A minibinder for a DinB-like protein

A loop tryptophan lies beside a cluster of histidines on the target, a DinB-like domain-containing protein from Bacillaceae. The binder is a helical, 65-residue miniprotein. All structures and binding effects here come from computation, not experiment.

Target sequence: MAAKKEIDAFKNMITEVTELKQVDEEELCKPIQPGRWSIREIVAHLYYWDKFNLENMVPFMEDKANLREFPDHDAYNNEGLEKLKDSSVYEIIDKFIDTRQQLCSSLEIIDSKDRFTIGSGKRKFGVDSFIRIFQKHDSHHLNQINNKLHN

Starting binder: DEYSEEDLKLIIAILQIFFPGTTEEEREERRRARRRAEGSGSARAALIALLQNEGAYEIFRSIFQ

Structure prediction before any mutation:
């Protein structure tokens, strides 16, 4: 039985990111603080990690699986930003929406009782605890976005 | 709560997703810190440093505790 409640909550991020289409492109492309990413880069970052999970983690989730370790985070982030450097922020938003929809669909078919490990770690995860990582990630970055837009 | 070295490294890898290095200096320092954390006990120090980021301790508690 899938972790429906957790997956529905995870899918709700699509609404938050879609609302950014109402914001002027200039505002989305300003750094949130001097020397920091803009909202554009934050959404690109969210998209690229969903892409990683969709391609490299979720397809291998099953009971007693050992999933691959997460990559060097700054190298993976830089790869994503370089690949998206010529994309408009609205194209990046659409990529996030499409990828999150696919990610949630892929998560829905996984048995909520399945347990797996990641890399060399001994800690066991399930779909719910895996999603909780990236829900907290969403909330963390959404706070940065909202602070920028309302200050 | 006591974490194995491998679980500490996993926790660090997960938390680093939340706190990307956005300047070249930050990225280089994080690479150096990651290399230093390979030794016994060094992973614990690297985690403590990450937990100094605003909100990091709460994120850590919510995911791992």
């Amino acid at each position: 039985m899938a972790a429906k409640k957790e997956i529905d909550a995870f899918k709700n991020m699509i609404t938050e990111v879609t609302e950014l289409k109402q914001v002027d492109e200039e505002e989305l492309c300003k750094p949130i603080q001097p020397g920091r990413w803009s909202i554009r880069e934050i959404v690109a970052h969210l998209y690229y990690w969903d892409k990683f999970n969709l391609e490299n983690m979720v397809p291998f989730m099953e009971d007693k699986a050992n999933l691959r370790e997460f990559p060097d985070h700054d190298a993976y982030n830089n790869e994503g930003l370089e690949k998206l450097k010529d994309s408009s922020v609205y194209e990046i938003i659409d990529k996030f929406i499409d990828t999150r929809q696919q990610l949630c669909s892929s998560l829905e078919i996984i048995d909520s009782k399945d347990r797996f490990t990641i890399g060399s770690g001994k800690r066991k995860f399930g779909v719910d605890s895996f999603i909780r990582i990236f829900q907290k990630h969403d909330s963390h970055h959404l706070n940065q976005i909202n602070n920028k837009l309302h200050n | 709560d006591e974490y194995s070295e491998e679980d500490l490294k996993l926790i660090i890898a997960i938390l680093q997703i939340f706190f990307p290095g956005t300047t070249e200096e930050e990225r280089e320092e994080r690479r150096r810190a990651r290399r230093r954390a390979e030794g016994s006990g060094s992973a614990r120090a690297a985690l403590i440093a990450l937990l100094q980021n605003e909100g990091a301790y709460e994120i850590f508690r919510s995911i791992f505790q």

That tryptophan is the target's Trp37. Each design makes changes to the template, the best binder so far, and is compared with it.

Is binding worse or better with p.Ile59Leu and p.Phe64Met?

Prediction: Much worse. In helix 4, residue 59 shifts from target His140 to Lys136. Methionine keeps phenylalanine's contacts with target Arg123, though the flat ring may fit there better. The starting binder remains the template.

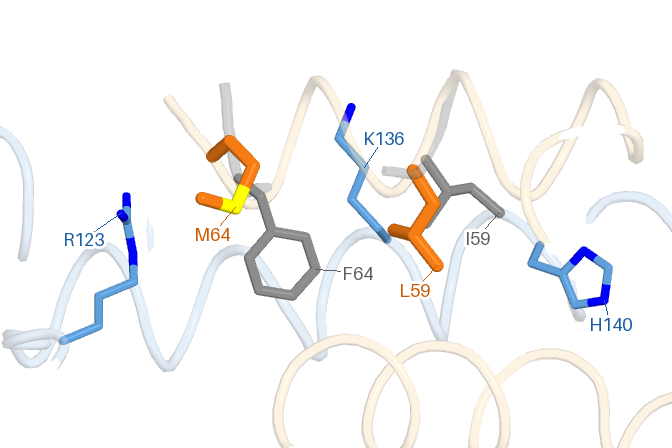
Changes p.Phe64Met and p.Ile59Leu near target Arg123, Lys136 and His140, with old side chains gray, new ones orange and target residues blue. Throughout, dashed lines are the polar contacts of just the one model drawn; some don't hold up in repeat predictions, and the text doesn't count them.

Do p.Glu6Tyr, p.Ala13Val, p.Pro20Ser and p.Glu26Arg compromise recognition of the target?

Prediction: Yes, severely. In helix 2, a salt bridge to target Arg36 becomes a probably repulsive meeting of positive charges. Val13 loses alanine's backbone hydrogen bond to target His73, although the loop's Ser20 gains a bond to target Asn77.

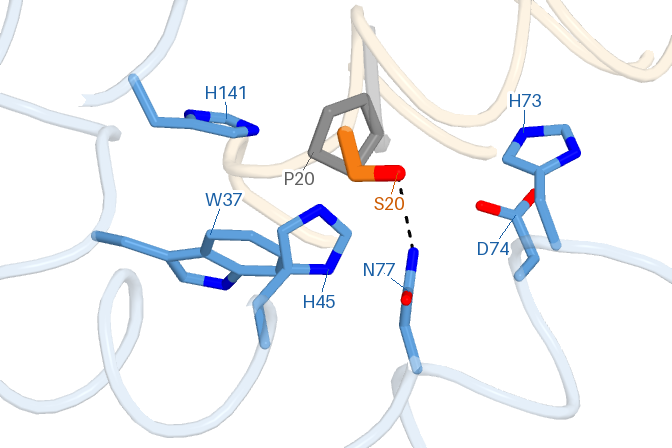
Change p.Pro20Ser near target Trp37, His45 and Asn77.

Can you tell me whether p.Leu10Phe with p.Phe64Glu improves or worsens binding?

Prediction: Worsens it greatly. The binder cannot be placed reliably, so its new contacts are unknown. In helix 1, Leu10 nestles against target Phe70, Ile118 and Phe125, where a ring may be too bulky.

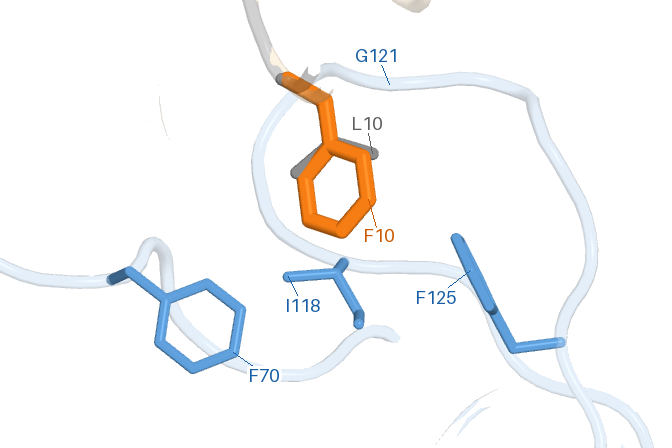
Change p.Leu10Phe near target Phe70, Ile118 and Phe125.

Is binding worse or better with p.Phe18His, p.Pro20Val, p.Thr22Trp and p.Phe64Trp?

Prediction: Far worse. At the end of helix 1, His18 hydrogen-bonds to the target backbone but brings polarity against target Ile133. The loop's Trp22 gives up threonine's hydrogen bonds to target Gly35 and Arg36, and Trp64 loses the backbone bond to target Arg123. Any of these could contribute.

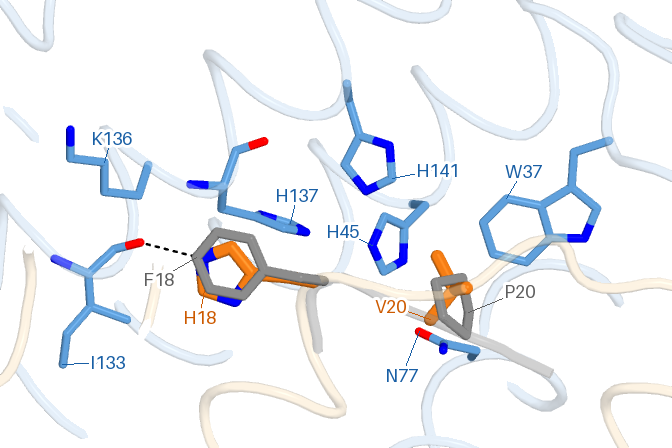
Changes p.Phe18His and p.Pro20Val near target Trp37, Ile133 and His137.

Do p.Glu6Asp, p.Ala13Val, p.Arg27Thr and p.Arg30Lys compromise recognition?

Prediction: Yes, recognition is compromised. Asp6 still meets target Ser120, but both helix 2 replacements let go of target Asp74, ending Arg30's salt bridge. Lysine keeps the charge, so arginine's reach may matter.

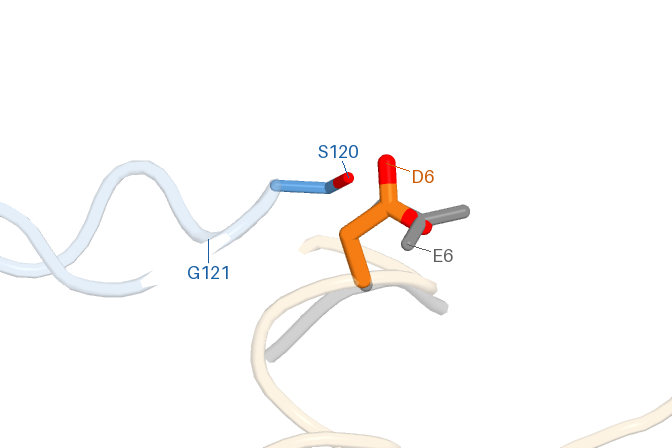
Change p.Glu6Asp near target Ser120 and Gly121.

Do p.Glu6Ile and p.Phe19Leu improve or worsen binding?

Prediction: They worsen it sharply. Residue 6 still touches target Ser120, and residue 19 target His140. Neighboring contacts shift, with binder Leu10 leaving target Phe70, but they do not clearly explain so large a drop.

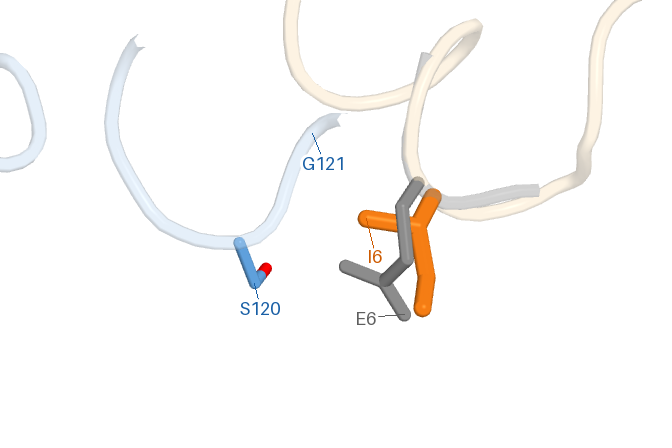
Change p.Glu6Ile beside target Ser120 and Gly121.

Is binding worse or better with p.Leu10Phe, p.Phe19Val, p.Glu26Arg and p.Ile59Leu?

Prediction: Much worse. No dependable binding arrangement emerges. Crowding at position 10 and a positive charge facing target Arg36 are plausible causes, though neither is tested alone.

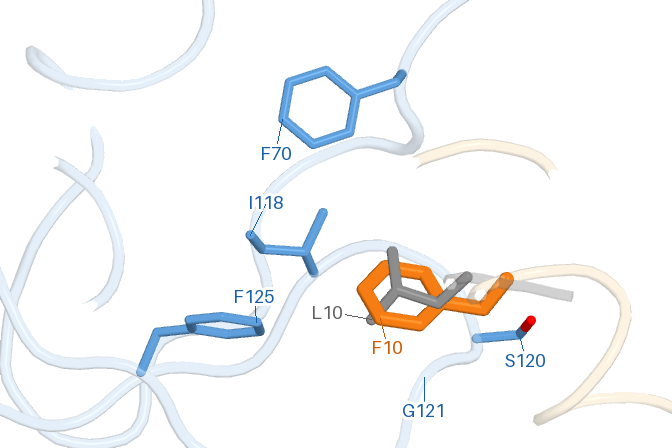
Change p.Leu10Phe among target Phe70, Ile118, Ser120 and Phe125.

Do p.Phe18Ile and p.Thr22Gln compromise recognition?

Prediction: No, recognition improves. Ile18 keeps phenylalanine's contacts with target Ile133, Lys136 and His137 while releasing His140. The longer Gln22 trades threonine's hydrogen bonds for ones to target Gln144 and the Trp37 backbone. Binder Arg27 also gains a salt bridge to target Asp74. Either change could be responsible, and both enter the new template.

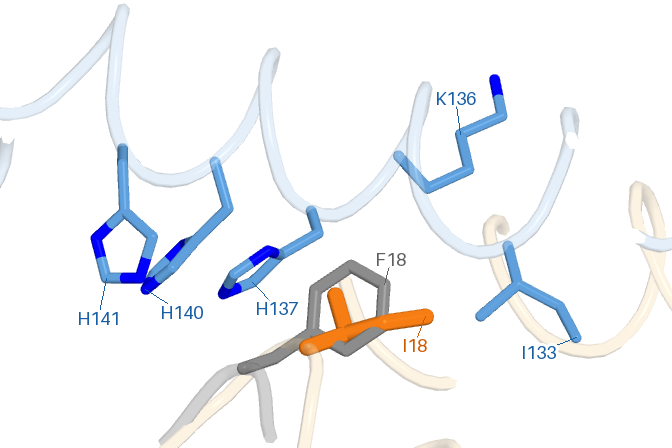
Change p.Phe18Ile near target Ile133, Lys136, His137 and His140.

Can you tell me whether p.Glu6Tyr with p.Ile18Ala improves or worsens binding?

Prediction: Worsens it greatly. Tyr6 stays against target Ser120, but Ala18 reaches only target His137, abandoning Ile133 and Lys136. A methyl group is probably too small to cover this patch.

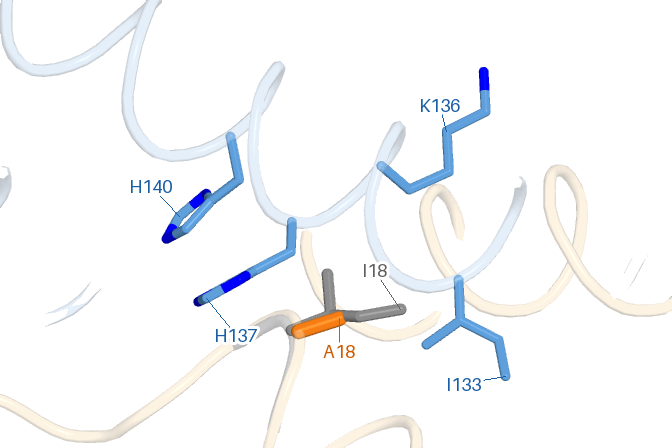
Change p.Ile18Ala near target Ile133, Lys136 and His137.

Is binding worse or better with p.Ser62Gln and p.Phe64Leu?

Prediction: Worse. Gln62 adds hydrogen bonds to target Arg132 and Lys136, which serine only grazes. However, Leu64 loses the ring's contact with target Phe125, and binder Ile63 loses its hold on target Arg123, Arg132 and Lys136. The new bonds apparently cannot repay the lost packing.

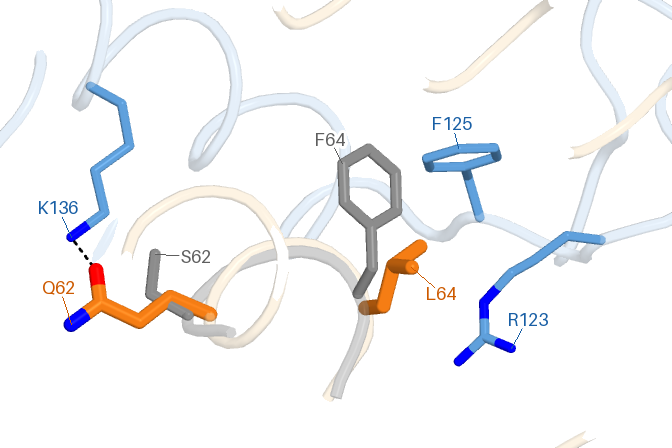
Changes p.Phe64Leu and p.Ser62Gln near target Arg123, Phe125 and Lys136.

Do p.Ile14Asp and p.Ile63Tyr compromise recognition?

Prediction: Yes, severely. The binder's position becomes uncertain. Both isoleucines lean on target Ile133, and Ile14 also meets target Phe70 and Phe125. Burying a charge there is likely costly, and tyrosine may crowd position 63.

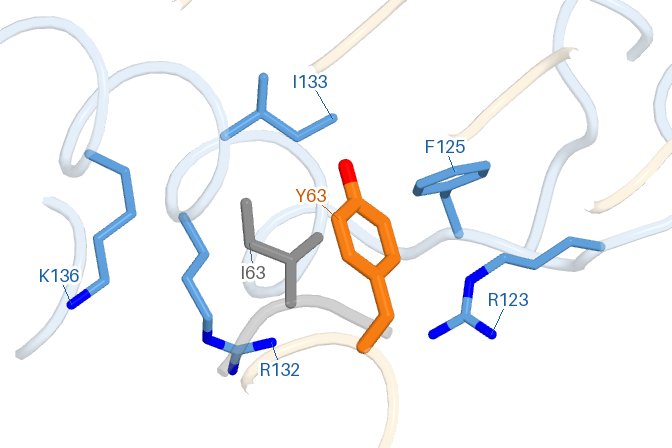
Change p.Ile63Tyr, overlaid on the template's pose, near target Arg132, Ile133 and Lys136.

Do p.Ala13Ser, p.Tyr57Arg, p.Ile59Thr and p.Ile63Leu improve or worsen binding?

Prediction: They improve it. Leu63 preserves isoleucine's contacts with target Arg123, Arg132, Ile133 and Lys136. The smaller, polar Thr59 stays against target Lys136, which gains a hydrogen bond from binder Ser62. Ser13 only brushes target Phe70, and Arg57 has no lasting contact. A better fit around that lysine may explain the gain. All four changes carry forward into the template.

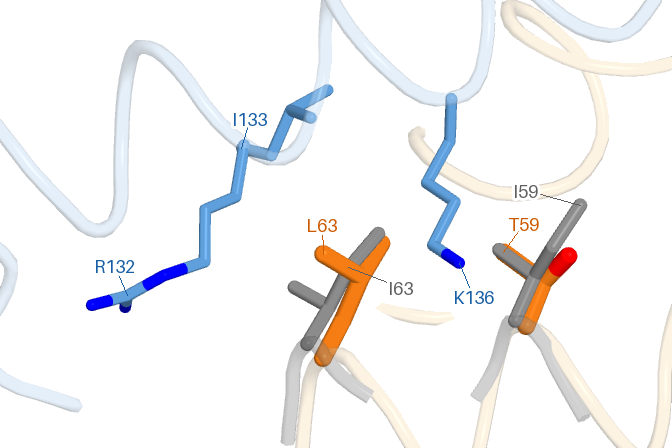
Changes p.Ile63Leu and p.Ile59Thr near target Arg132, Ile133 and Lys136.

Is binding worse or better with p.Gln16Asn and p.Ser40Arg?

Prediction: Worse. The shorter Asn16 still touches target His73, and loop position 40 stays off the interface. Binder Arg27 and Arg31 lose their salt bridges to target Asp74, suggesting an indirect effect on helix 2.

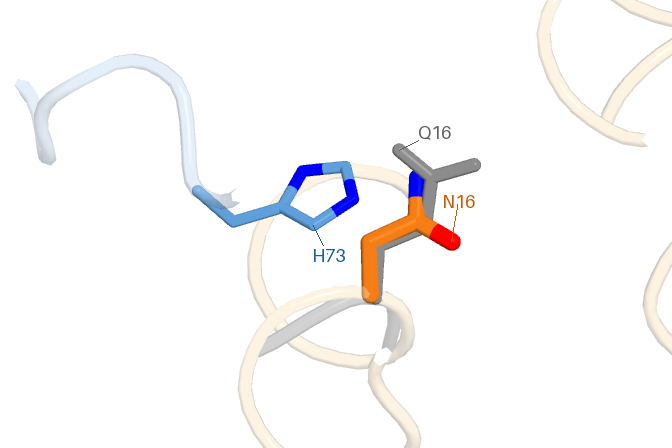
Change p.Gln16Asn beside target His73.

Do p.Asp7Trp, p.Ile18His, p.Thr23Ile and p.Glu26Asp compromise recognition?

Prediction: Yes, badly. In helix 1, Trp7 forfeits aspartate's hydrogen bonds to the backbone of target Lys122 and Arg123. Residues 23 and 26 both leave target Arg36, with aspartate perhaps too short for the salt bridge. His18 adds hydrogen bonds without rescuing the design.

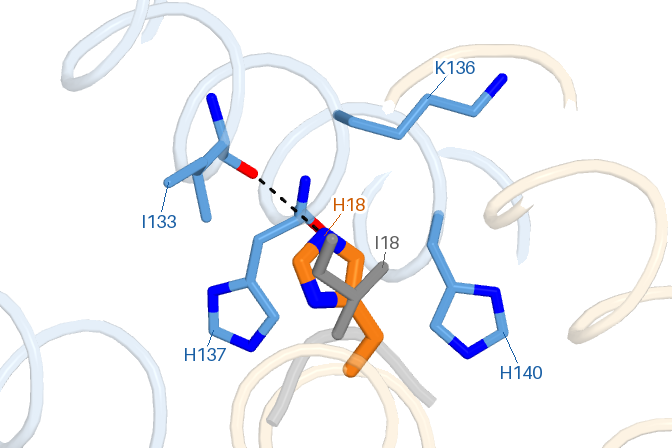
Change p.Ile18His near target Ile133, Lys136, His137 and His140.

Can you tell me whether p.Asp7Glu, p.Ile14Trp, p.Phe19Tyr and p.Glu26Gln improve or worsen binding?

Prediction: They worsen it greatly. Glu7 loses the bond to target Lys122, and neutral Gln26 cannot form a salt bridge with target Arg36. Tyr19 stays on target His140. Trp14 spreads onto target Ile118 and Phe125, but its bulk may be why binder Ile18 leaves target Ile133.

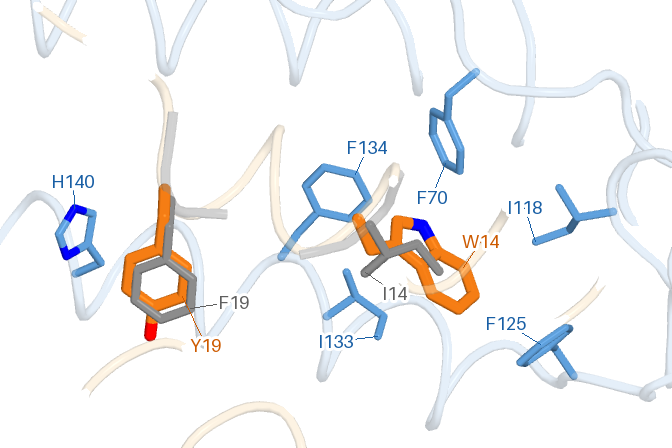
Changes p.Ile14Trp and p.Phe19Tyr near target Phe70, Phe125, Ile133 and His140.

Is binding worse or better with p.Glu6His, p.Gln22Leu, p.Thr23Asp and p.Arg34Tyr?

Prediction: Worse. Leu22 adds contact with target Ile42 and His141 but cannot make glutamine's side-chain hydrogen bonds. Asp23 gains a salt bridge to target Arg36, while Tyr34 loses one to target Asp72. The polar losses may outweigh the gains.

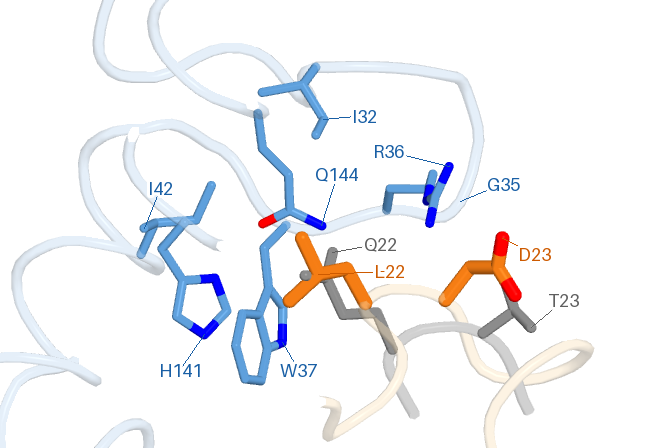
Changes p.Gln22Leu and p.Thr23Asp near target Arg36, Trp37 and Gln144.

Do p.Ser4Gln and p.Ile17Tyr compromise recognition?

Prediction: Yes, severely. Residue 4 remains peripheral, making position 17 the likelier cause. Isoleucine sits against target Trp49 and Phe70, whereas tyrosine leaves Phe70 for Ile133, Phe134 and His137. Its bulk may displace the binder, whose Arg27 and Arg31 lose their bridges to target Asp74.

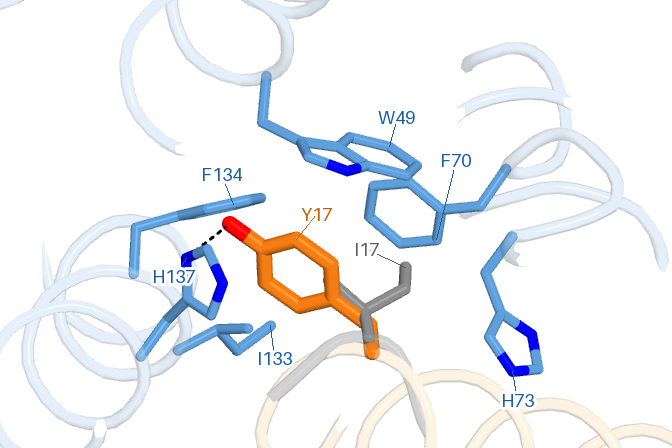
Change p.Ile17Tyr among target Trp49, Phe70, Phe134 and His137.

Do p.Ile17Leu and p.Ile18Glu improve or worsen binding?

Prediction: They worsen it. Leu17 touches more of the target's aromatic pocket but loses the backbone bond to target His137. Glu18 keeps isoleucine's partners and bonds to that histidine's backbone, yet places a charge against target Ile133, which is probably unfavorable.

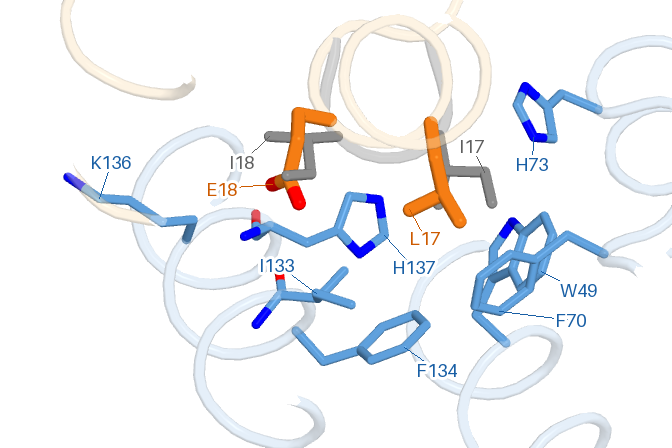
Changes p.Ile17Leu and p.Ile18Glu near target Trp49, Phe70, Ile133 and His137.

Is binding worse or better with p.Asp7Asn, p.Ile17Leu, p.Gln22Thr and p.Thr23Glu?

Prediction: Far worse. Asn7 keeps its hydrogen bonds but lacks the charge that may suit target Lys122 and Arg123. Leu17 again loses the bond to target His137, and the shorter Thr22 loses those to target Trp37 and Gln144. Glu23 gains a salt bridge to target Arg36, apparently too little to compensate.

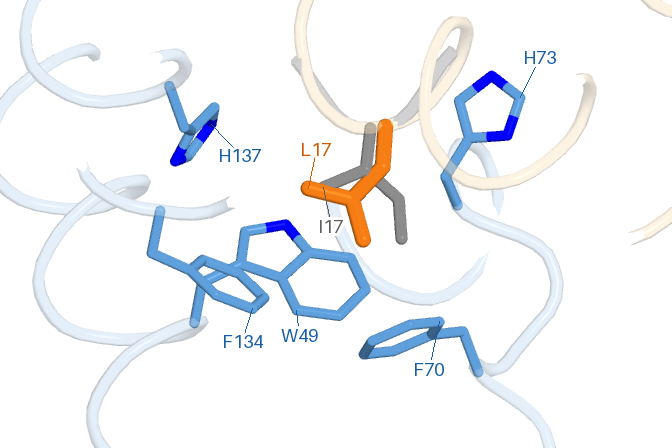
Change p.Ile17Leu near target Trp49, Phe70, Phe134 and His137.

The best design combines p.Ala13Ser, p.Phe18Ile, p.Thr22Gln, p.Tyr57Arg, p.Ile59Thr and p.Ile63Leu. It is predicted to bind better than the starting binder, with a confidently modelled interface.

Final binder: DEYSEEDLKLIISILQIIFPGQTEEEREERRRARRRAEGSGSARAALIALLQNEGARETFRSLFQ

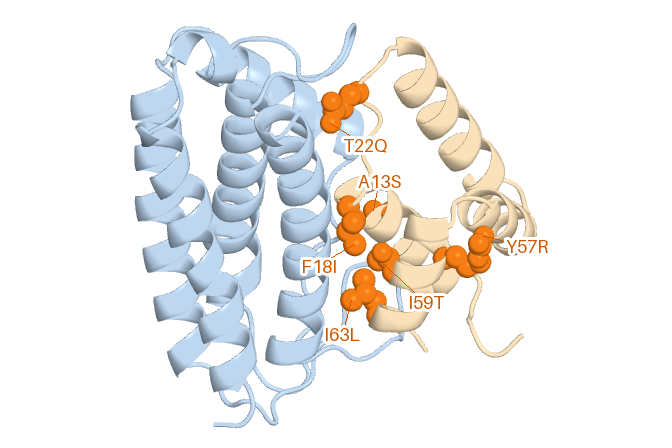
The final complex, with the target pale blue, the binder pale orange and side chains that differ from the start as orange spheres.

What does this target want from a binder? Since changes always come in groups, preferences at single positions are inferences. The predictions favor medium-sized aliphatic side chains at the center: binder Leu10, Ile14, Ile17, Ile18 and Leu63, covering the target surface formed by Trp49, Phe70, Ile118, Phe125 and Ile133. At the edges, they favor phenylalanine at 19 and 64, against target His140 and Arg123.

Around that core, the predictions favor polar partners with the right reach: Asp7 for the backbone of target Lys122 and Arg123, Gln22 for target Trp37 and Gln144, Glu26 for target Arg36, and small Thr59 and Ser62 beside target Lys136. Arginines along helix 2 complement target Asp72 and Asp74.

They argue against large rings or charges in the core, alanine at 18, and a positive charge facing target Arg36. Extra contacts are a poor guide when they come at the expense of existing packing, hydrogen bonds or salt bridges.